# Two helices on GrpE: reading a minibinder interface residue by residue

The target is protein GrpE, a bacterial partner of the chaperone DnaK; the sequence used here may be only one domain of it.

Target sequence: MKKSKGEKDEKECNQCVELKQKIALMEQQNQSLSQQLQDISQRNLYLLADFENYKRQMDKRLQSEIEHANEKLLRDLLTIVDDLERAITTIKNDDDRKGLLLVYNNLMNLLKKYEVQRIECLGKQIDPNLHEVLIQENSPKEEGVVLEEFQKGYTYKNRVLRYSKVKVSKHIDENKKDSCEKGE

The binder is a 64-residue minibinder with two helices joined by a loop.

Starting binder sequence: NDDDSDRDREEQINMMEEIFKVLGRLFFFLPTRFDEGDDGDARKMLIEALIELMARVREEMRRF

Here is the predicted structure of the unmutated complex.
């Protein structure tokens, strides 16, 4: 066995081999950790993008909720407008009625300024997007024509705040009406 | 679209302030002595509805 003279050389070669293997292992570990950092970084970027998209969606929902809160307030204001109109027609003191009418006109002008507009419906064909039919009444007028407005409807910036509550025509030919009664 | 969002918020605040002012004028105009006869009940209910609505408008203005 040839260990007596080569043992120092073989022992130094063994230490060099062990060090080279340790360096190679550390390089492999470093490369693996670097890849893990890159993967985590990429996942973080995707997560940040998802979070920013979520924030934008929540901001849009918040703005929509603010606008809907104002719509509810405007809807409640319309009941005050209805009550004002009734009060103006029933108050007998002329000075009080004139003063109330001035404030009413100011309120209506303000609503118009902010794009709150009345739905005109009398004599027009029923539109389910704008009108709520409370009653149908037999009439010689065309089927579905609005006969009477029970409550004024309004829009706000192209959205319906409140449907008009209306009575519509149920068309009856007077000859057909008489024929139905003959059956008895 | 930050400019559009700020403009929309400012418009909502201005609308609420103008509504509050008009409702205040109506409330100031309506005398508290409306309670005579049949018409007195209707005007009293209008005043009560105005008070509630004005309080709600003021509360919504604080949230902006």
């Amino acid at each position: 066995m040839k260990k007596s003279k080569g043992e120092k050389d073989e022992k130094e070669c063994n230490q060099c081999v062990e060090l080279k293997q340790k360096i190679a292992l550390m390089e492999q570990q470093n490369q693996s950790l670097s890849q893990q950092l890159q993967d985590i970084s990429q996942r973080n970027l995707y997560l940040l993008a998802d979070f920013e998209n979520y924030k934008r969606q929540m901001d849009k929902r918040l703005q929509s909720e603010i606008e809907h809160a104002n719509e509810k307030l405007l809807r409640d204001l319309l009941t005050i407008v209805d009550d004002l109109e009734r009060a103006i027609t029933t108050i007998k003191n002329d000075d009080d009625r004139k003063g109330l009418l001035l404030v009413y006109n100011n309120l209506m002008n303000l609503l118009k300024k902010y794009e709150v507009q009345r739905i005109e419906c009398l004599g027009k064909q029923i539109d389910p997007n704008l009108h709520e039919v409370l009653i149908q009444e037999n009439s010689p007028k065309e089927e579905g024509v609005v006969l009477e407005e029970f409550q004024k409807g309004y829009t706000y910036k192209n959205r319906v705040l409140r449907y008009s509550k209306v009575k519509v025509s149920k068309h009856i030919d007077e000859n057909k009406k008489d024929s139905c009664e003959k059956g008895e | 679209n930050d400019d559009d969002s700020d403009r929309d918020r400012e418009e909502q605040i201005n609308m609420m302030e103008e509504i509050f002012k008009v409702l205040g004028r109506l409330f100031f105009f309506l005398p508290t002595r409306f309670d005579e006869g049949d018409d007195g009940d209707a005007r009293k209910m209008l005043i009560e509805a105005l008070i509630e609505l004005m309080a709600r408008v003021r509360e919504e203005m604080r949230r902006f």

Helix 1 of the binder supplies most of the contacts. Met15, Met16, Ile19, Val22, Leu26 and Phe29 form a largely nonpolar stripe against target residues such as Leu73, Leu77, Leu107 and Val103. Charged residues flank it: binder Glu11 pairs with target Lys157, and binder Glu18 with target Lys113. Helix 2 adds Leu46, Leu53 and Val57, plus a salt bridge from Arg56 to target Asp76.

Every structure and binding effect below is computed, not measured, and may be mistaken. Each variant is compared with the incumbent, the best design so far, and replaces it only if predicted to bind better.

## The middle of helix 1

Is the variant carrying Met16Glu and Phe34Tyr a stronger or weaker binder than the incumbent? Weaker, by prediction, so the incumbent stays. Met16, on helix 1, lies against target Asn70 and Leu73, while Phe34, in the loop, has no steady contact. The model cannot place the variant reliably, so its new contacts are unknown. One plausible reason is that Glu16 brings a charge to a spot where Met16 met nonpolar Leu73.

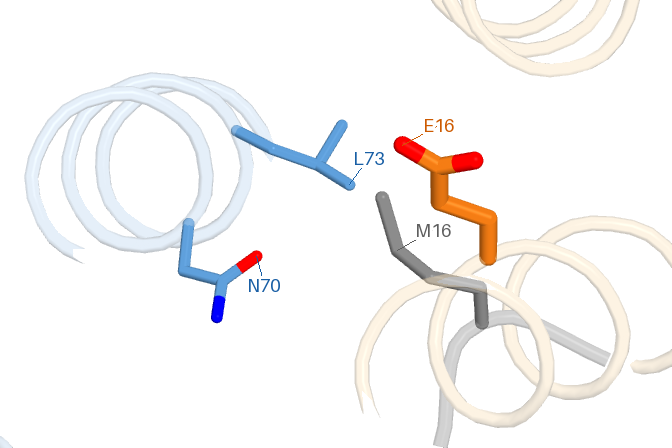
Close-up of Met16Glu, with the old side chain in gray, the new one in orange and target residues Asn70 and Leu73 in blue. These views use one predicted model apiece and draw its polar contacts as dashes; the text follows the consensus of the predictions, so the two can differ.

Could Glu18Ser and Leu23Met together boost binding? No, they likely reduce it by a wide margin, and the incumbent is kept. Glu18 does several jobs in helix 1: it touches target Leu110 and Tyr114, hydrogen-bonds to Tyr114 and forms a salt bridge with Lys113. Leu23 only grazes Leu77. Again the variant has no dependable predicted pose. Serine has no charge to offer Lys113, which may be part of the problem.

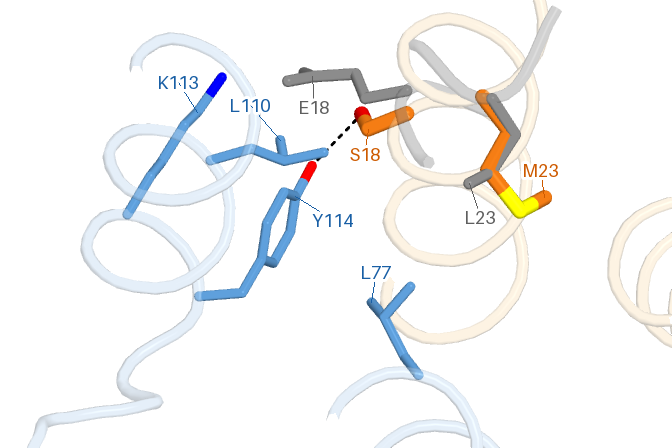
Close-up of Glu18Ser and Leu23Met with target residues Leu77, Leu110, Lys113 and Tyr114.

If the binder carried Met15Ile and Leu50Met, would its binding get stronger? No, it is predicted to weaken severely, and the incumbent stands. Met15 rests on target Asn70, Leu74 and Tyr114, and its backbone hydrogen-bonds to Tyr114. Leu50, on helix 2, lightly touches Ile80. No confident arrangement emerges for the variant. Isoleucine is also nonpolar, so the difference in side-chain shape may matter, though the pair was not separated.

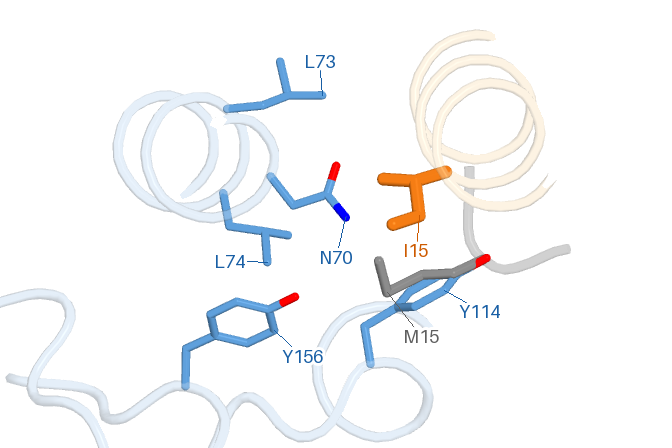
Close-up of Met15Ile with target residues Asn70, Leu73, Leu74, Tyr114 and Tyr156.

## The loop and the C-terminal tail

Where does the variant with Phe34Met and Phe64Leu land relative to the incumbent? On par, according to the prediction, so it is not carried forward. In the loop, Met34 gains a contact with target Ile91 that Phe34 lacked. At the tail, Leu64 keeps the contact with Ile66 that Phe64 made. Elsewhere, binder Gln12 loses its hydrogen bond to Tyr156. The small gain and small loss may roughly cancel.

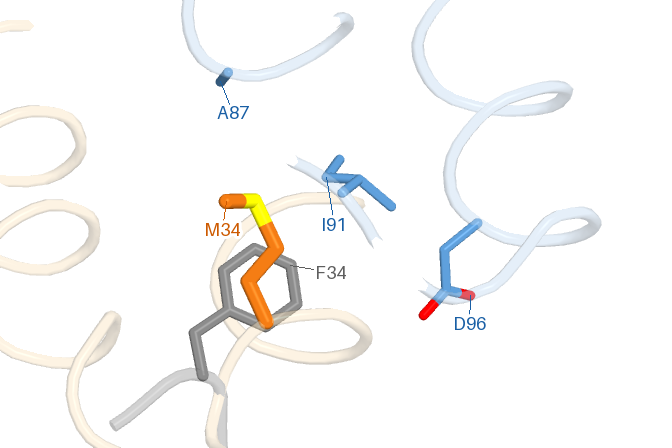
Close-up of Phe34Met with target residues Ala87, Ile91 and Asp96.

## The first turns of helix 1

How would you describe the impact of Ser5Val and Asp8Leu on binding? Positive, most likely, and large: this variant becomes the new incumbent. Both residues sit near the start of helix 1. Ser5 barely met target Gln63, and Asp8 had no steady contact. Now Val5 reaches Leu62 and Ile66, while Leu8 covers Gln63, Ile66 and Glu67. Arg9 also gains Ile66, although Phe64 lets go of it. The likely reason is that two polar side chains gave way to nonpolar ones beside a partly nonpolar patch; the two were not tested apart.

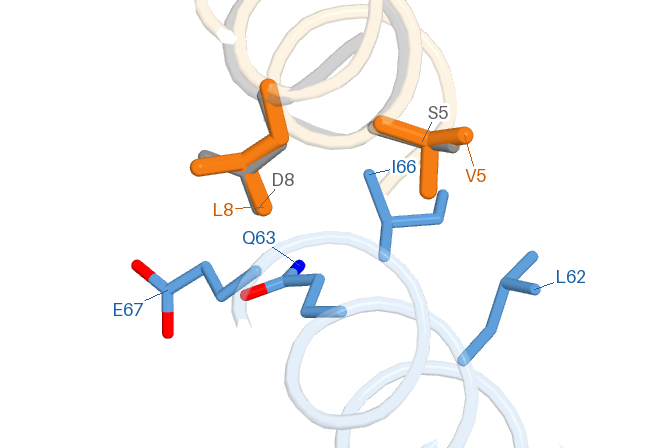
Close-up of Asp8Leu and Ser5Val, the old binder laid onto the new pose, with target residues Leu62, Gln63, Ile66 and Glu67.

What would you expect if Gln12Ser and Arg56Gln were applied to the new incumbent? Expect roughly unchanged binding; the incumbent remains. Gln12 touches target Ile66 and Glu67 and hydrogen-bonds to Asn70, Tyr156 and the backbone of Glu67. Ser12 keeps only the bond to Asn70. On helix 2, Gln56 gives up the salt bridge with Asp76 but also sheds a like-charge clash with Lys72, and it now touches Leu73. These opposing changes may balance, helped by a regained contact between Phe64 and Ile66.

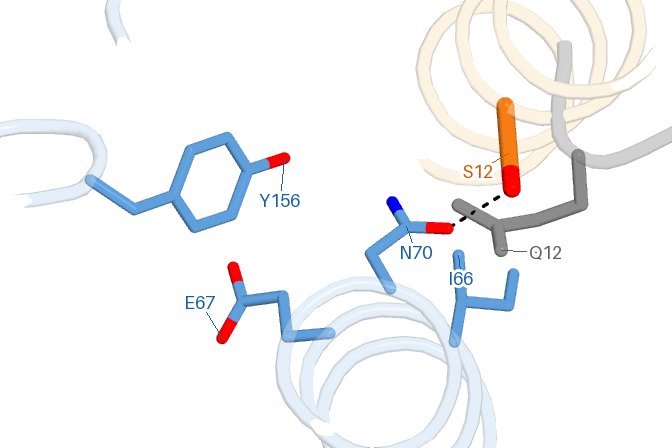
Close-up of Gln12Ser with target residues Ile66, Glu67, Asn70 and Tyr156.

Is the variant with Arg9Ile and Val22Tyr a stronger or weaker binder than the incumbent? Much weaker, the prediction says, and it is dropped. Ile9 holds on to target Ile66, just as Arg9 did. Further along helix 1, Val22 sat on Leu107, whereas Tyr22 touches Asn106 and Leu110 instead. Tyrosine is far bulkier than valine and may not fit the same space, but Arg9Ile cannot be cleared of blame.

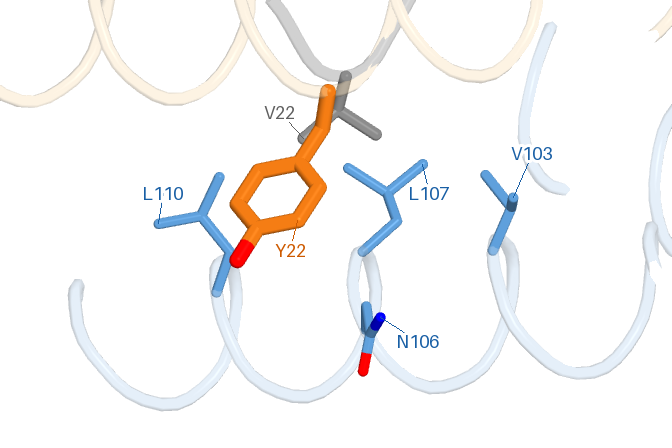
Close-up of Val22Tyr with target residues Val103, Asn106, Leu107 and Leu110.

Could Met15Phe and Glu60Asp boost the binder's hold on the target? No, they likely cut it sharply, so the incumbent stays. Phe15 keeps target Leu74 and Tyr114 and adds Leu73, but the backbone hydrogen bond to Tyr114 disappears. On helix 2, Asp60 loses the contact Glu60 had with Leu73. Leu53 gains Ile80, yet Arg9 leaves Ile66, and Glu11 loses both Tyr114 and its salt bridge with Lys157. The bulky aromatic ring may disturb its surroundings, even while making more contacts itself.

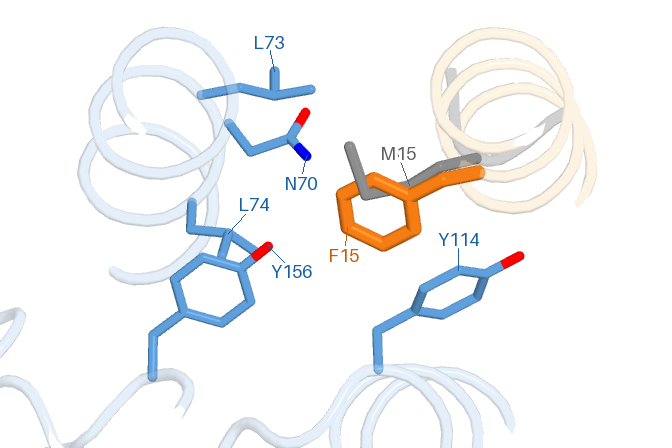
Close-up of Met15Phe with target residues Asn70, Leu73, Leu74, Tyr114 and Tyr156.

## From the first turn to the far end of helix 1

If the binder carried Asp4Pro and Leu26Ile, would its binding get stronger? Yes, it is predicted to improve clearly, and this variant becomes the incumbent. The edited positions themselves hardly explain it. Pro4 grazes target Gln63 as Asp4 did, and Ile26 keeps Leu84 and Val103. Elsewhere, Ile19 gains Leu73 and Pro31 gains Ile91 and Asp96, while Arg33 loses a salt bridge with Asp96. The added nonpolar contacts may help, but neither substitution can be credited alone.

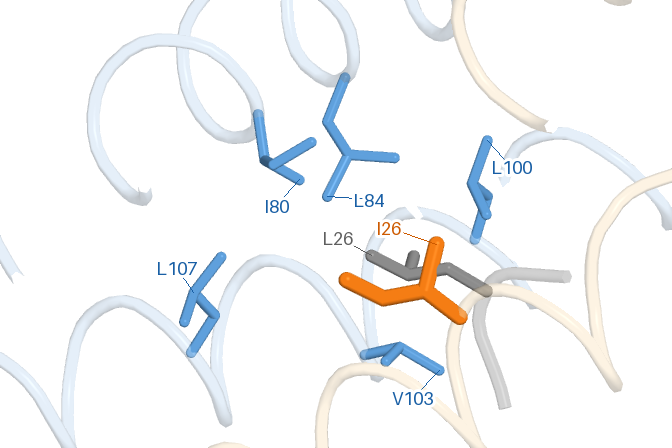
Close-up of Leu26Ile with target residues Ile80, Leu84, Leu100, Val103 and Leu107.

Where does the variant with Val22Ala and Phe34Leu land relative to the incumbent? Below it, by prediction, so nothing changes. Val22 sits on target Leu107; Ala22 only skims Val103, Leu107 and Leu110. In the loop, Phe34 now rests on Ala87 and Ile91, and Leu34 retains just a light touch on Ile91. Both replacements are smaller, so lost nonpolar contact is a reasonable suspect.

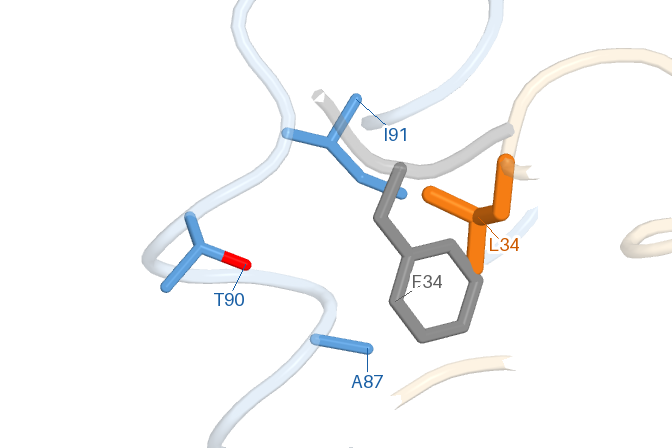
Close-up of Phe34Leu with target residues Ala87, Thr90 and Ile91.

How would you describe the impact of Ile19Leu and Val22Ala on binding? Negligible, most likely, and the incumbent is retained. Leu19 trades target Leu73 and Leu77 for Leu110, and Ala22 again has only light contacts. Leu8 and Arg9 lose Ile66, and Met15 loses its backbone hydrogen bond to Tyr114. In return, Ala49 gains Ile80 and Phe64 gains Ile66. These exchanges may offset one another. Val22Ala is evidently not ruinous in every setting.

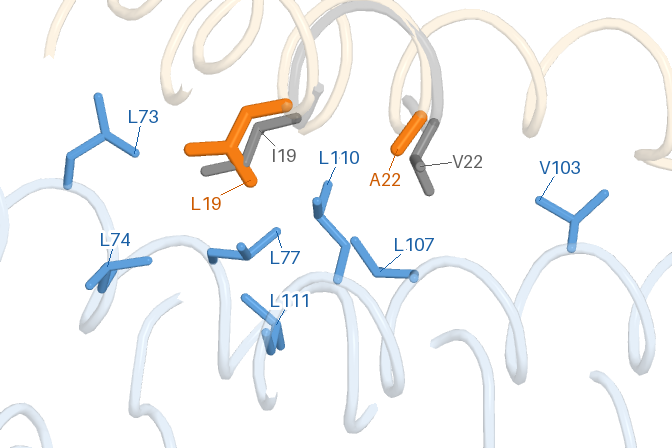
Close-up of Ile19Leu and Val22Ala with target residues Leu73, Leu74, Leu77, Val103, Leu107, Leu110 and Leu111.

## Across both helices

What would you expect if Gln12Thr and Leu53Ile were applied to the binder? Expect weaker binding, likely, with the incumbent unchanged. Thr12 keeps the hydrogen bond to target Asn70 but drops Ile66. On helix 2, Ile53 keeps Asp76 and Leu77 and adds Ile80. Contacts to Glu67 from Leu8 and to Leu73 from Met16 appear, but Ile19 loses Leu73, Pro31 loses Ile91 and Phe34 loses Ala87. Glu11 also ends up near like-charged Glu115. Threonine's smaller size may explain the lost Ile66 contact, though not necessarily the whole decline.

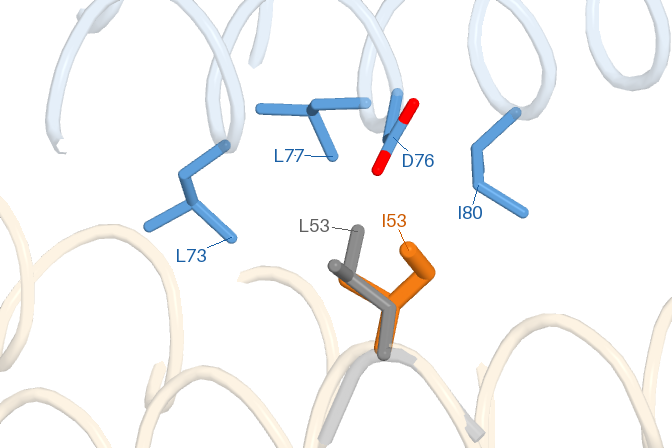
Close-up of Leu53Ile with target residues Leu73, Asp76, Leu77 and Ile80.

Is the variant with Glu11Met and Asn14Tyr a stronger or weaker binder than the incumbent? Far weaker, in the model's estimate, so it goes no further. Glu11 touches target Tyr114 and pairs with Lys157; Met11 has no steady contact. Residue 14 merely brushes Tyr114 before and after. Some nonpolar contacts appear further along helix 1, while Val5 loses Asp59 and both Arg9 and Gln12 lose Ile66. Methionine cannot replace the charge that met Lys157, a likely contributor.

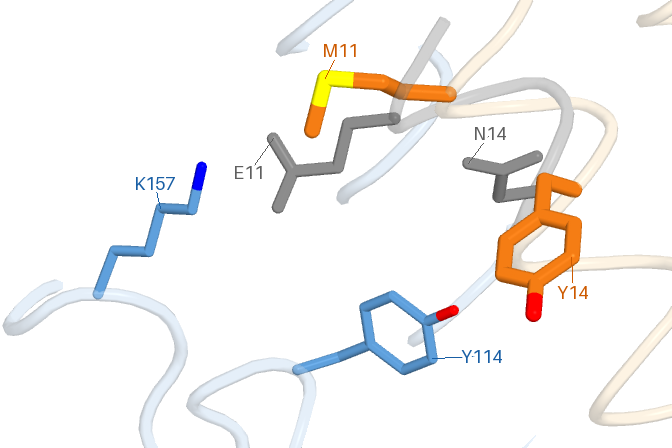
Close-up of Glu11Met and Asn14Tyr with target residues Tyr114 and Lys157.

Could Met15Ala and Ile26Gln strengthen binding? No, they likely weaken it greatly, and the incumbent holds. Met15 covers target Asn70, Leu74 and Tyr114, while Ile26 sits on Leu84 and Val103. The variant's pose is too uncertain to read. Alanine is much smaller than methionine, and glutamine places a polar group where isoleucine met nonpolar neighbours; either could hurt.

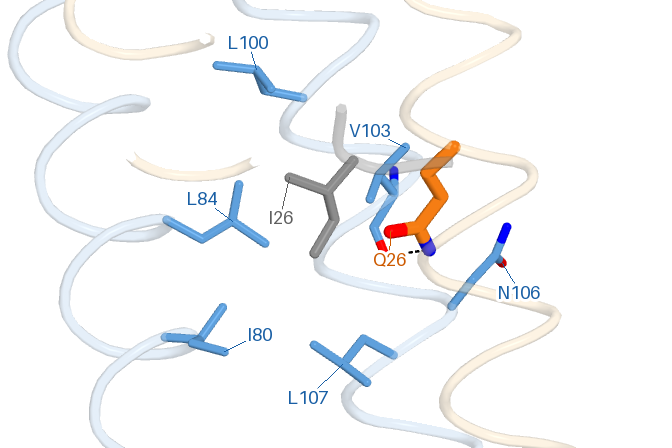
Close-up of Ile26Gln with target residues Ile80, Leu84, Leu100, Val103, Asn106 and Leu107.

If the binder carried Ile26Phe and Arg56Asp, would its binding get stronger? No, it is expected to fall steeply, leaving the incumbent in place. Phe26 keeps target Leu84 and Val103 and even adds Leu100. Asp56, however, faces Asp76, so a salt bridge becomes a like-charge pairing. That reversal is a plausible cause, but Pro31 also loses Ile91 and Asp96, and the role of Phe26 is unresolved.

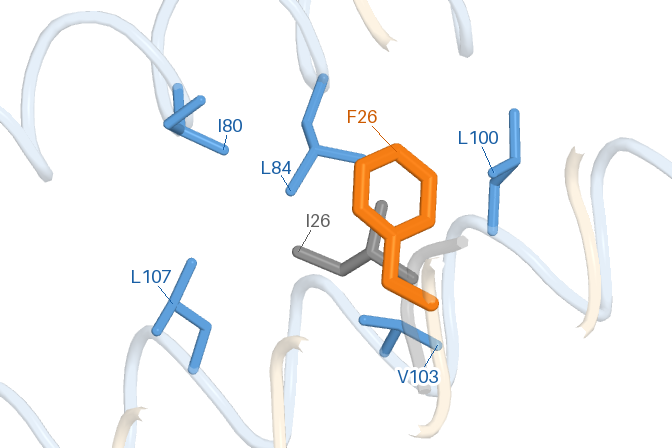
Close-up of Ile26Phe with target residues Ile80, Leu84, Leu100, Val103 and Leu107.

## Back to the first turns and the loop

Where does the variant with Arg9Tyr and Leu50Val land relative to the incumbent? Below it, as predicted, and it is set aside. Tyr9 keeps target Ile66 and adds Leu62; Val50, on helix 2, keeps Ile80. The edited positions therefore do not account for the result. Away from them, Pro31 loses Ile91 and Phe34 loses Ala87, which may outweigh new contacts made by Ile19, Asp39 and Leu46.

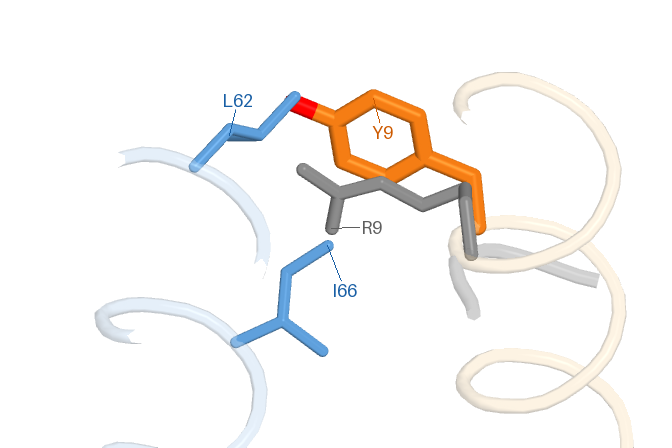
Close-up of Arg9Tyr with target residues Leu62 and Ile66.

How would you describe the impact of Leu8Lys and Phe34Leu on binding? Negative, most likely, so the incumbent survives. Lys8 keeps target Gln63 and Ile66 and gains a salt bridge with Glu67, but it also sits near like-charged Lys157. Leu34 has no steady contact, and Pro31 loses Ile91 and Asp96. The thinner loop contact may cost more than the new salt bridge returns.

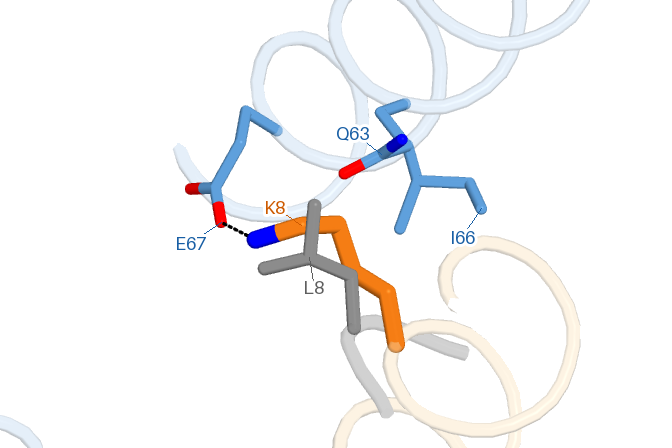
Close-up of Leu8Lys with target residues Gln63, Ile66 and Glu67.

## The design that remains

The best design overall carries Asp4Pro, Ser5Val, Asp8Leu and Leu26Ile, and is predicted to bind far more strongly than the starting binder.

Final binder sequence: NDDPVDRLREEQINMMEEIFKVLGRIFFFLPTRFDEGDDGDARKMLIEALIELMARVREEMRRF

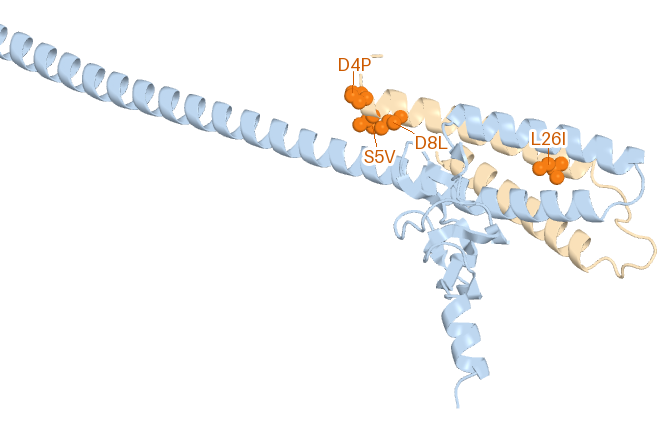
The whole final complex, with the target in pale blue, the binder in pale orange and the side chains that differ from the start as orange spheres.

## What this target wants from a binder

The predictions favor a nonpolar stripe along helix 1, bracketed by well-placed charges. Near its start, Val5 and Leu8 suit the patch around target Leu62, Gln63 and Ile66. Met15 looks most demanding: isoleucine, phenylalanine and alanine all accompanied large predicted losses, though always with a second substitution. At position 26, isoleucine is favored; glutamine and phenylalanine both appeared in much weaker variants.

Position 22 seems to want a modest nonpolar side chain. Alanine was tolerated once and tyrosine came with a large loss. In the loop, Phe34 is worth keeping for Ala87 and Ile91, since both leucine variants were predicted weaker, though neither isolates it.

Charge should match the target: acidic at 11 and 18, toward Lys157 and Lys113. Position 56 can apparently be basic or neutral, but an acid there faces Asp76 and is best avoided. Above all, the predictions caution against counting contacts at the edited residue alone, because several variants kept or gained them there and still fell behind.